# Side-chain replacements in a nanobody against a SKP1-like protein

The target was a SKP1-like protein from Selaginella moellendorffii: MVKVTLKSAEGDVFEVDEELALESLMVKNMIEDVGLDSAISLPNVSSTILAKVIEYIKFHMDAQKDGSKKTSEEIKAFDDDFVNVGIPTLFEMVLASNYLNVKSLLSLTCNTVANMIKTKPPAEVKEMFTSAKQAKA

The starting binder was a nanobody of 117 residues: QVQLQESGGGLVEAGGSLRLSCLGSGLTHLIIFMGWFRQAPGKEREFVASILWLSDATNYADSVKGRFTISRDNAKNTVYLQMSSLKPEDTAVYYCAGLDARMRSVWGQGTQVTVSS

Computed backbone of the complex, before any changes:
């Protein structure tokens, strides 16, 4: 069993199976460039978000194996619950899935954000921008 | 820090068109949404359009649907507002805005659009 060591922005270490790590195209490319001997540093992904990404990937890999008993309804329930998080966490998952190039998670999280905004009246969209704390110039 | 700069405003006759641009610089990779707002003299700033930065999902105010189109060019860190069939009531200062993943906003300084009859 081949393990890959991932290191979050905070420096926390996550050891995962190589099969799981290769579901991130960014991690796959780093492994191809430098091999498995060194930890793969992910400076743009917090420990909390990295753990969630690993959880997502592992669930879907296990669900797609030939011996899996997961129904399409159970997979949908996992995805729905997985993105049923606070808005700041959802936004961080969008950024992390894009950075790590985990396409299915990027699609799931972007569709979740898009659906959230698609149904908002213009006054609520205005409130999201105007009530937000202004970033320093 | 993210900085936004609008351009493309000006004077145009009713029925005409303008294309506004919003150039982002700095830490733009944290942006989730970009949007356009406008403020006419004596009125509150109002929402015009928004776009999800990492997809093409858009949202428009009813008053501009079918006439205005928001778009993005991520390679140029630029958001556009294509305005068509302009009316005198579209006269306003147009602001570009961004909302980042940490729920913080950034605003440009605005560009004047004046639509004459």
């Amino acid at each position: 069993m081949v393990k890959v060591t991932l290191k979050s922005a905070e420096g926390d270490v996550f050891e995962v199976d190589e099969e799981l790590a290769l579901e991130s195209l960014m991690v796959k490319n780093m492994i191809e460039d430098v091999g498995l001997d060194s930890a793969i540093s992910l400076p743009n992904v917090s420990s909390t978000i990295l753990a969630k990404v690993i959880e997502y990937i592992k669930f879907h890999m296990d669900a797609q194996k030939d011996g899996s008993k997961k129904t399409s309804e159970e997979i949908k329930a996992f995805d729905d619950d997985f993105v049923n998080v606070g808005i700041p966490t959802l936004f961080e998952m969008v950024l992390a899935s894009n950075y790590l190039n985990v396409k299915s998670l990027l699609s799931l999280t972007c569709n979740t954000v898009a659906n959230m905004i698609k149904t908002k009246p213009p006054a609520e969209v205005k409130e999201m921008f105007t009530s937000a704390k202004q970033a320093k110039a | 820090q993210v900085q936004l700069q609008e351009s493309g405003g000006g004077l145009v006759e009713a029925g005409g068109s303008l294309r506004l641009s919003c150039l982002g610089s700095g830490l733009t990779h944290l942006i989730i949404f970009m949007g356009w707002f406008r403020q006419a003299p004596g009125k509150e700033r109002e929402f015009v359009a928004s776009i999800l930065w990492l997809s093409d999902a858009t949202n428009y105010a009813d008053s501009v649907k079918g006439r205005f189109t928001i778009s993005r060019d991520n390679a140029k860190n630029t958001v556009y507002l294509q305005m068509s069939s302009l009316k005198p009531e579209d006269t306003a200062v147009y602001y570009c805005a961004g909302l980042d993943a940490r729920m913080r906003s950034v605003w440009g300084q605005g560009t004047q659009v004046t639509v004459s009859s």

The site comprised a largely hydrophobic helical surface of the target, including F91, L95, V113, I117 and F129, and the tail from A132 to A137. The binder met it with all three CDRs and part of its framework. Numbering is sequential along each chain and follows no antibody scheme.

All structures and binding outcomes here are predictions from modelling, not measurements. Each candidate was compared with the parent sequence, the best design up to that point.

## CDR3 and its flanking loops

The first candidate, G98F/M103D, replaced a glycine that grazed the target's F129 and a methionine lying against its I87 and F91. The modelled complex appeared far less stable than the parent's. No reliable pose emerged; a bulky ring at 98 or a charge beside hydrophobic residues could each have been responsible.

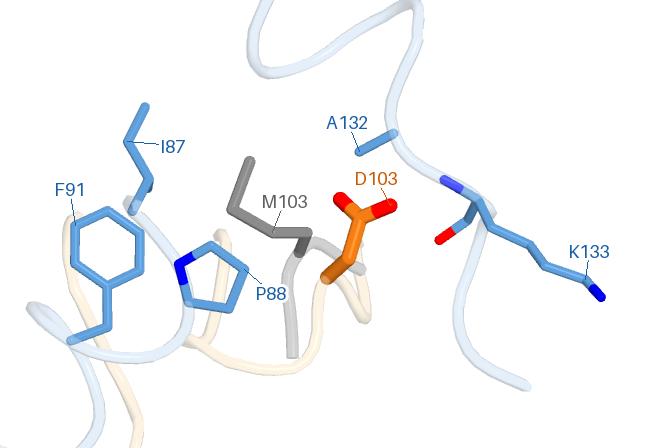
M103D overlaid on the parent pose near target I87, P88 and F91, with the old side chain gray, the new one orange and target residues blue. Each close-up shows one of several predicted models, with close polar atoms joined by dashes; some don't hold up in repeat predictions, and the text doesn't count them.

In L52I/S105A, the leucine had packed against target C110 and V113, and the serine had hydrogen-bonded to the backbone of target F129. The binder was predicted to underperform the parent sequence. I52 exchanged C110 for A114, while A105 lost the F129 bond but kept its main-chain bonds to target K133 and A135. Either change might have loosened the fit.

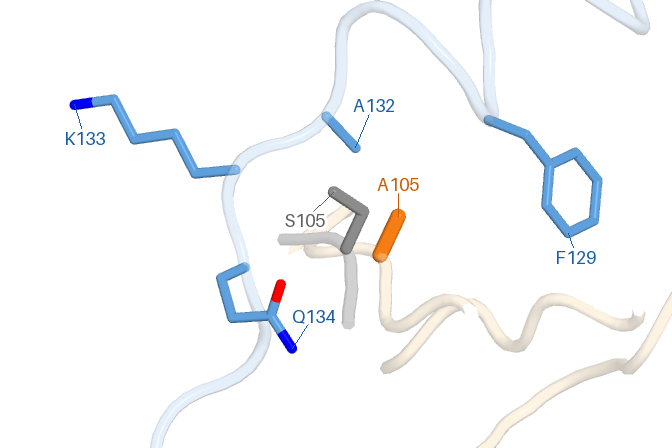
S105A beside target F129, A132 and K133.

L30R/D100S altered residues that only brushed the target's L95 and F91, respectively. Predicted affinity improved, and both replacements were kept. R30 formed a salt bridge with target E92 and lay against L95, while S100 remained peripheral. The charge pair may have helped, as may removing an acid near F91.

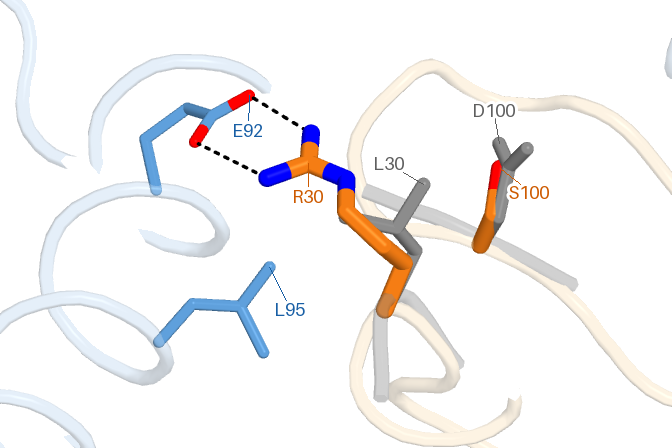
L30R and D100S with target E92 and L95.

S50N/G98D replaced small residues in marginal contact with target V125 and F129. The predicted complex was much less stable than the parent's. It had no dependable pose, perhaps because larger polar groups could be neither fitted nor solvated against these hydrophobic side chains.

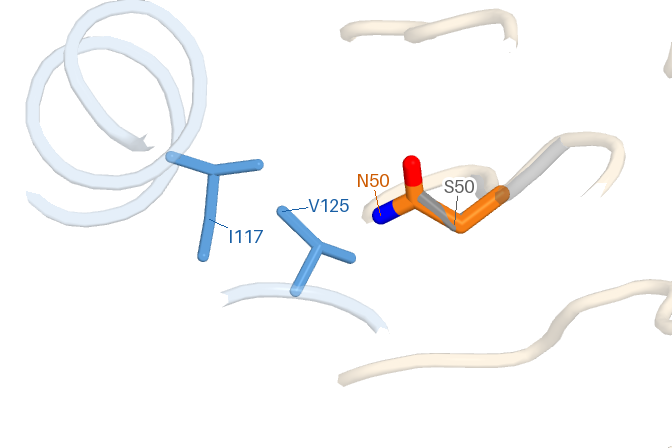
S50N overlaid on the parent pose near target I117 and V125.

## CDR1 and the surface around target F129

In H29G/F33L, the histidine had skimmed target L95, and the phenylalanine had reached target F91, V113, I117 and F129. This binder was predicted to outperform the parent sequence and succeeded it. L33 retained only I117 and F129, and G29 stayed marginal. CDR2 gained contacts with target A114 and K118, although the salt bridges of binder R30 and E44 disappeared. A smaller residue at 33 or a more flexible CDR1 may have let the binder settle better.

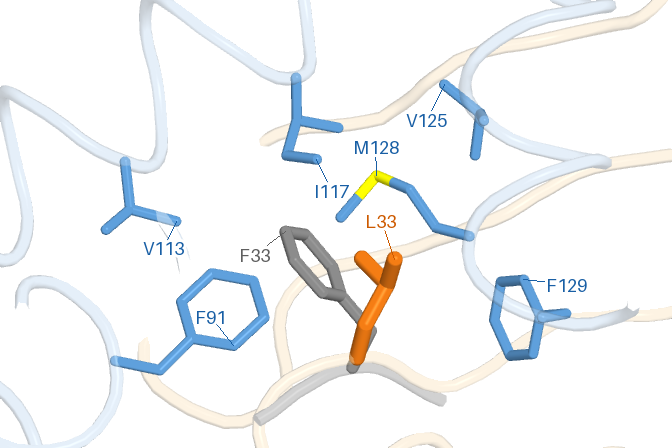
F33L among target F91, V113, I117 and F129.

L54R/L99V changed leucines that rested on target N98 and on target M128 and F129, respectively. Computed affinity was severely compromised. Without a trustworthy pose the cause was uncertain, but valine may have been too short to cover the hydrophobic pair, or arginine poorly accommodated.

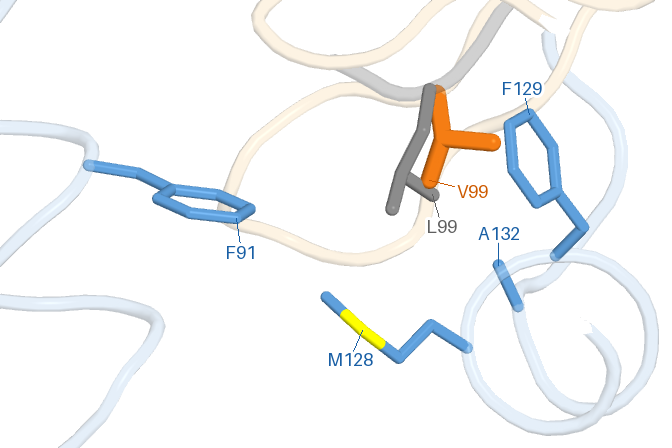
L99V overlaid on the parent pose near target M128 and F129.

G35P/G98P replaced two glycines at the fringe of target F129. The complex appeared far less stable in the model. P35 packed against F129, but the pose shifted, separating binder L33 from F129 and binder F37 and R45 from target K126. Proline restricts the backbone and lacks an amide hydrogen, so it may have distorted the supporting strands.

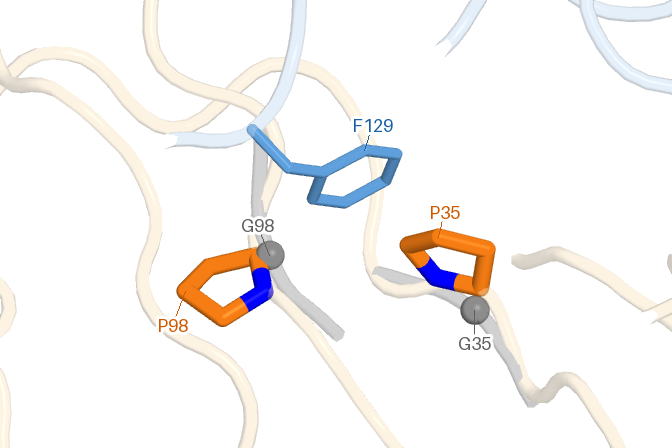
G35P and G98P near target F129, with the parent binder overlaid on the new pose.

## CDR2 and the target helices

Before R30W/N59D, the arginine made only slight contact with target L95, while the asparagine bonded to the backbone of target I117 and K120 and touched V125. The candidate was predicted to outperform the parent sequence, and both replacements were carried forward. W30 lay against target A135 and D59 against I117. Binder E44 regained its salt bridge with target K126, and binder L52 and S55 met target C110. The gain may have reflected contact with the tail, an acid near target lysines, or this wider adjustment.

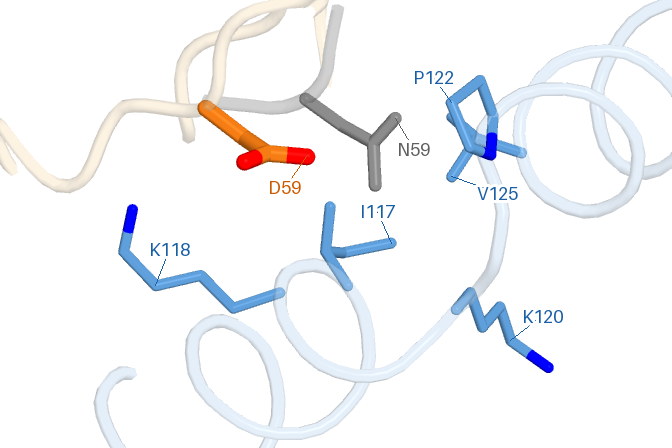
N59D near target I117, K118 and K120.

L52F/R104Q replaced a leucine contacting target C110, V113 and A114 and an arginine lying along target K133 and A135. Predicted affinity declined. F52 reached target V94 and I117, but binder S55, D59 and L99 each lost packing, and Q104 scarcely met the tail. The ring may have displaced its neighbours, or the shorter glutamine may have weakened the hold on the tail.

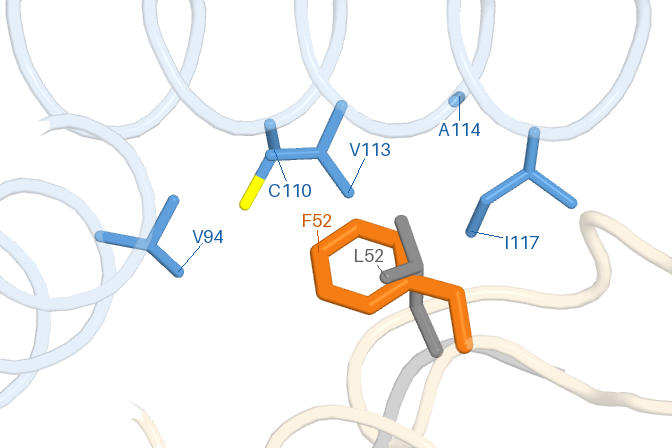
L52F among target V94, C110, V113 and I117.

In I32L/A101T, both original residues touched target F91 and L95, and the isoleucine also touched V94. The modelled complex was markedly less stable than the parent's. L32 lost L95, T101 kept the alanine's partners, and binder L99 lost F91. These modest changes did not fully explain the decline, although altered branching or a hydroxyl on this nonpolar patch might have contributed.

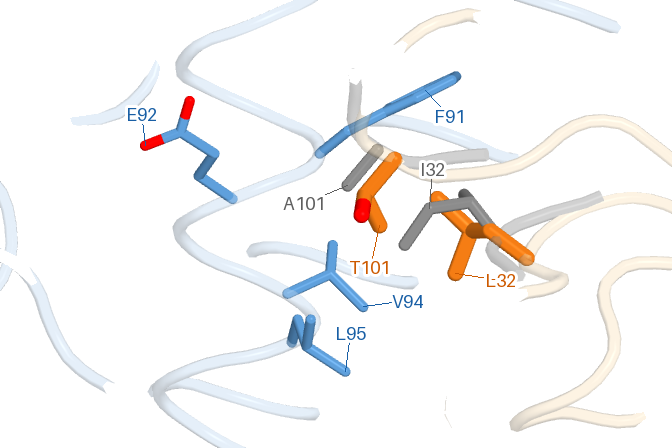
I32L and A101T with target F91, V94 and L95.

I32F/S55V enlarged the same isoleucine and the serine resting on target C110. The binder was predicted to underperform the parent sequence by a wide margin. F32 added target V113 to its partners and V55 kept C110, which binder L52 lost. Crowding was a plausible cause, since the extra contact brought no net benefit.

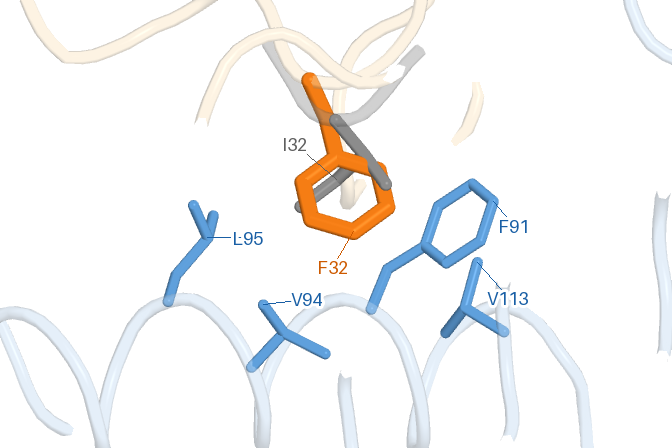
I32F against target F91, V94, L95 and V113.

W30Q/L52R removed the tryptophan on target A135 and the leucine on target C110, V113 and A114. Expected affinity fell sharply. No convincing pose was found, possibly because arginine brought a charge onto uncharged helical surface, though the loss of tryptophan could also have mattered.

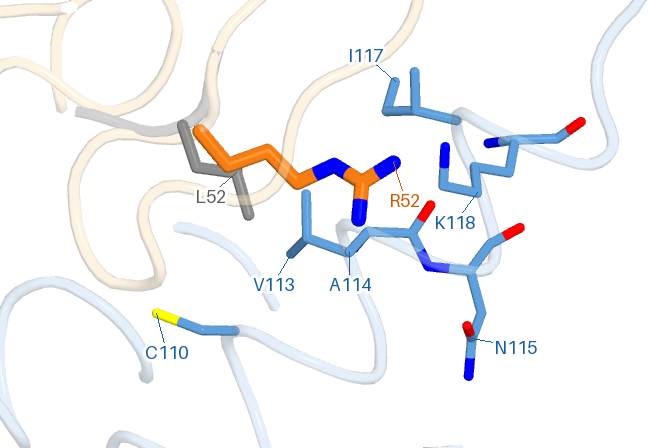
L52R overlaid on the parent pose near target C110, V113 and A114.

L33D/A57L replaced the leucine against target I117 and F129 and an alanine just reaching target A114. The computed complex appeared far less stable than the parent's. Its pose was unreliable. Burying a carboxylate between hydrophobic residues would be costly, although added bulk at 57 could not be excluded as a cause.

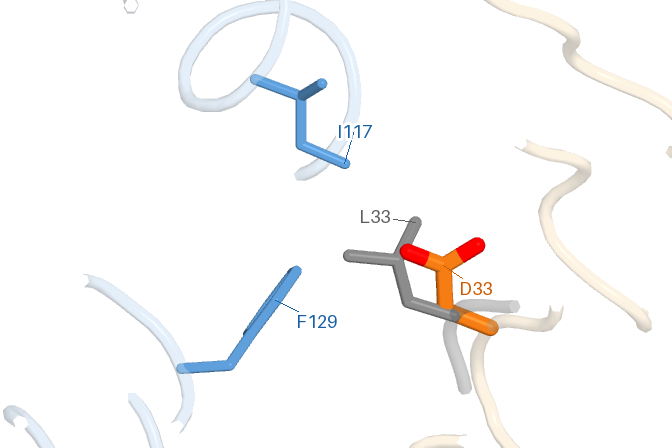
L33D beside target I117 and F129.

## The target's tail and the adjoining loops

In D59E/S105R, the aspartate had touched target I117. The serine had bonded to the backbone of target F129 and A132, and through its own main chain to K133 and A135. The binder was predicted to underperform the parent sequence. E59 kept I117, while R105 spread along the tail and lost the F129 bond, and binder W107 left target T130. Arginine may have fitted this junction less well than serine.

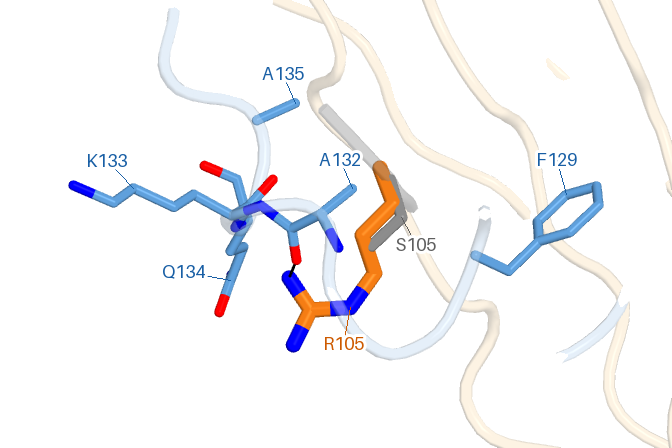
S105R along target A132, K133, Q134 and A135.

S55G/S105T changed the serine on target C110 and the same tail-binding serine. Modelled affinity was heavily compromised. G55 made no consistent contact, and T105 kept the bond to target F129 but lost that to A132. Lost packing, a looser CDR2 or the added methyl at 105 could have accounted for the result.

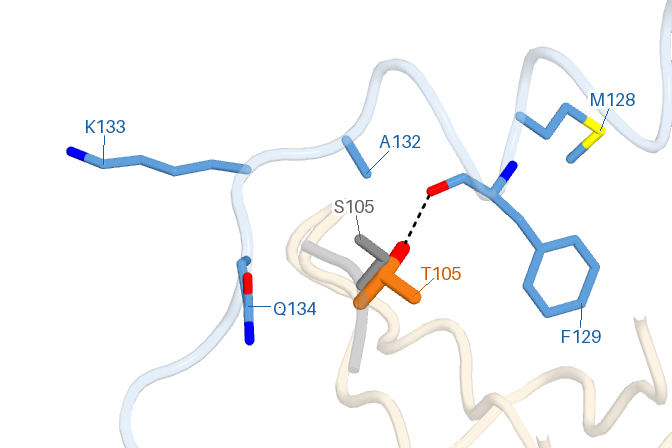
S105T beside target F129, A132 and K133.

S55A/R102K again altered the serine on target C110, along with an arginine that barely reached target E92. The predicted complex appeared about as stable as the parent's, and the parent sequence was retained. A55 preserved the C110 contact, suggesting that the hydroxyl was dispensable. K102 formed a salt bridge with E92, without evident net gain.

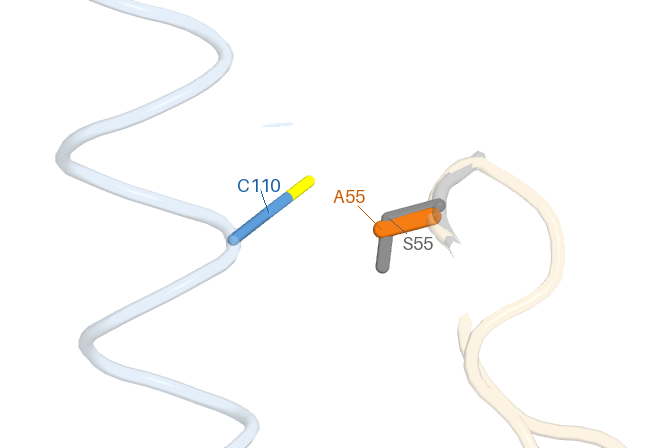
S55A beside target C110.

G35S/S105R replaced a glycine bordering target F129 and the serine bonded to the tail. The binder was predicted to fall far short of the parent sequence. It lacked a credible pose. Since S105R had retained one when paired with D59E, suspicion fell on G35S, perhaps because there was little room for a side chain.

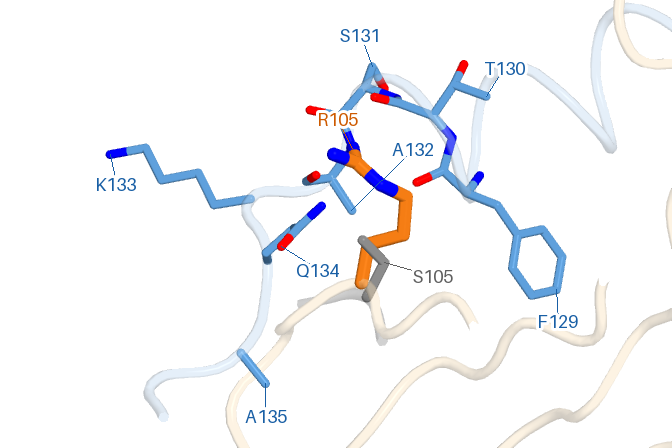
S105R overlaid on the parent pose near target F129 and A132 to A135.

I32V/S100G shortened the isoleucine on target F91, V94 and L95 and the serine at the edge of target F91. Predicted affinity improved, and both replacements were kept. V32 held F91 and L95, and G100 remained peripheral. Binder A101 left that patch, and binder S105 lost its bond to target F129. The contacts did not explain the gain; a compact branched residue or a freer CDR3 backbone may have eased strain.

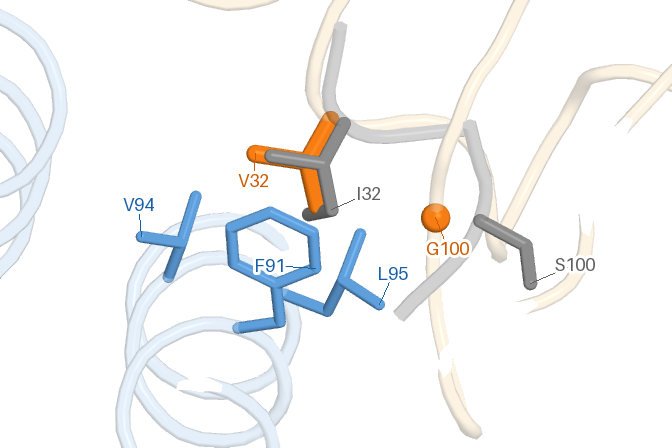
I32V and S100G with target F91, V94 and L95.

## The interface as a whole

The best design combined H29G, L30W, I32V, F33L, N59D and D100G. It had a confidently modelled interface and was predicted to bind far better than the starting nanobody.

Its sequence was: QVQLQESGGGLVEAGGSLRLSCLGSGLTGWIVLMGWFRQAPGKEREFVASILWLSDATDYADSVKGRFTISRDNAKNTVYLQMSSLKPEDTAVYYCAGLGARMRSVWGQGTQVTVSS

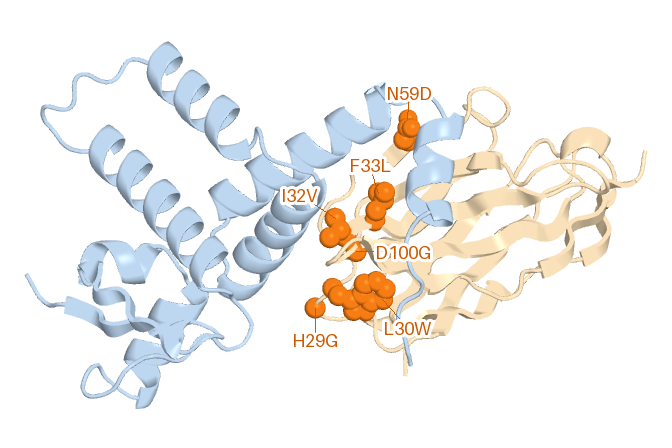
The final complex, with the target pale blue, the binder pale orange and side chains differing from the start as orange spheres.

Because replacements came in pairs, preferences at single positions remained inferences. The predictions favored moderately sized hydrophobic residues at the centre: binder V32 on target F91 and L95, L33 on I117 and F129, L52 on C110, V113 and A114, L99 on F91, M128 and F129, and M103 on I87, P88 and F91. The aromatic framework residues F37, F47 and W107 covered the target helix from P122 to T130.

At the margins, the favored design paired binder acids E44 and D59 with target K126 and K118. It held the tail through binder W30, R104 and the main chain of S105, and kept a small side chain at 55, where serine or alanine appeared acceptable.

The predictions disfavored candidates that replaced binder G35 or G98, placed a charge at 33, 52 or 103, introduced an aromatic ring at 32 or 52, or substituted S105. Overall, they favored a close, uncrowded hydrophobic fit over simply adding contacts.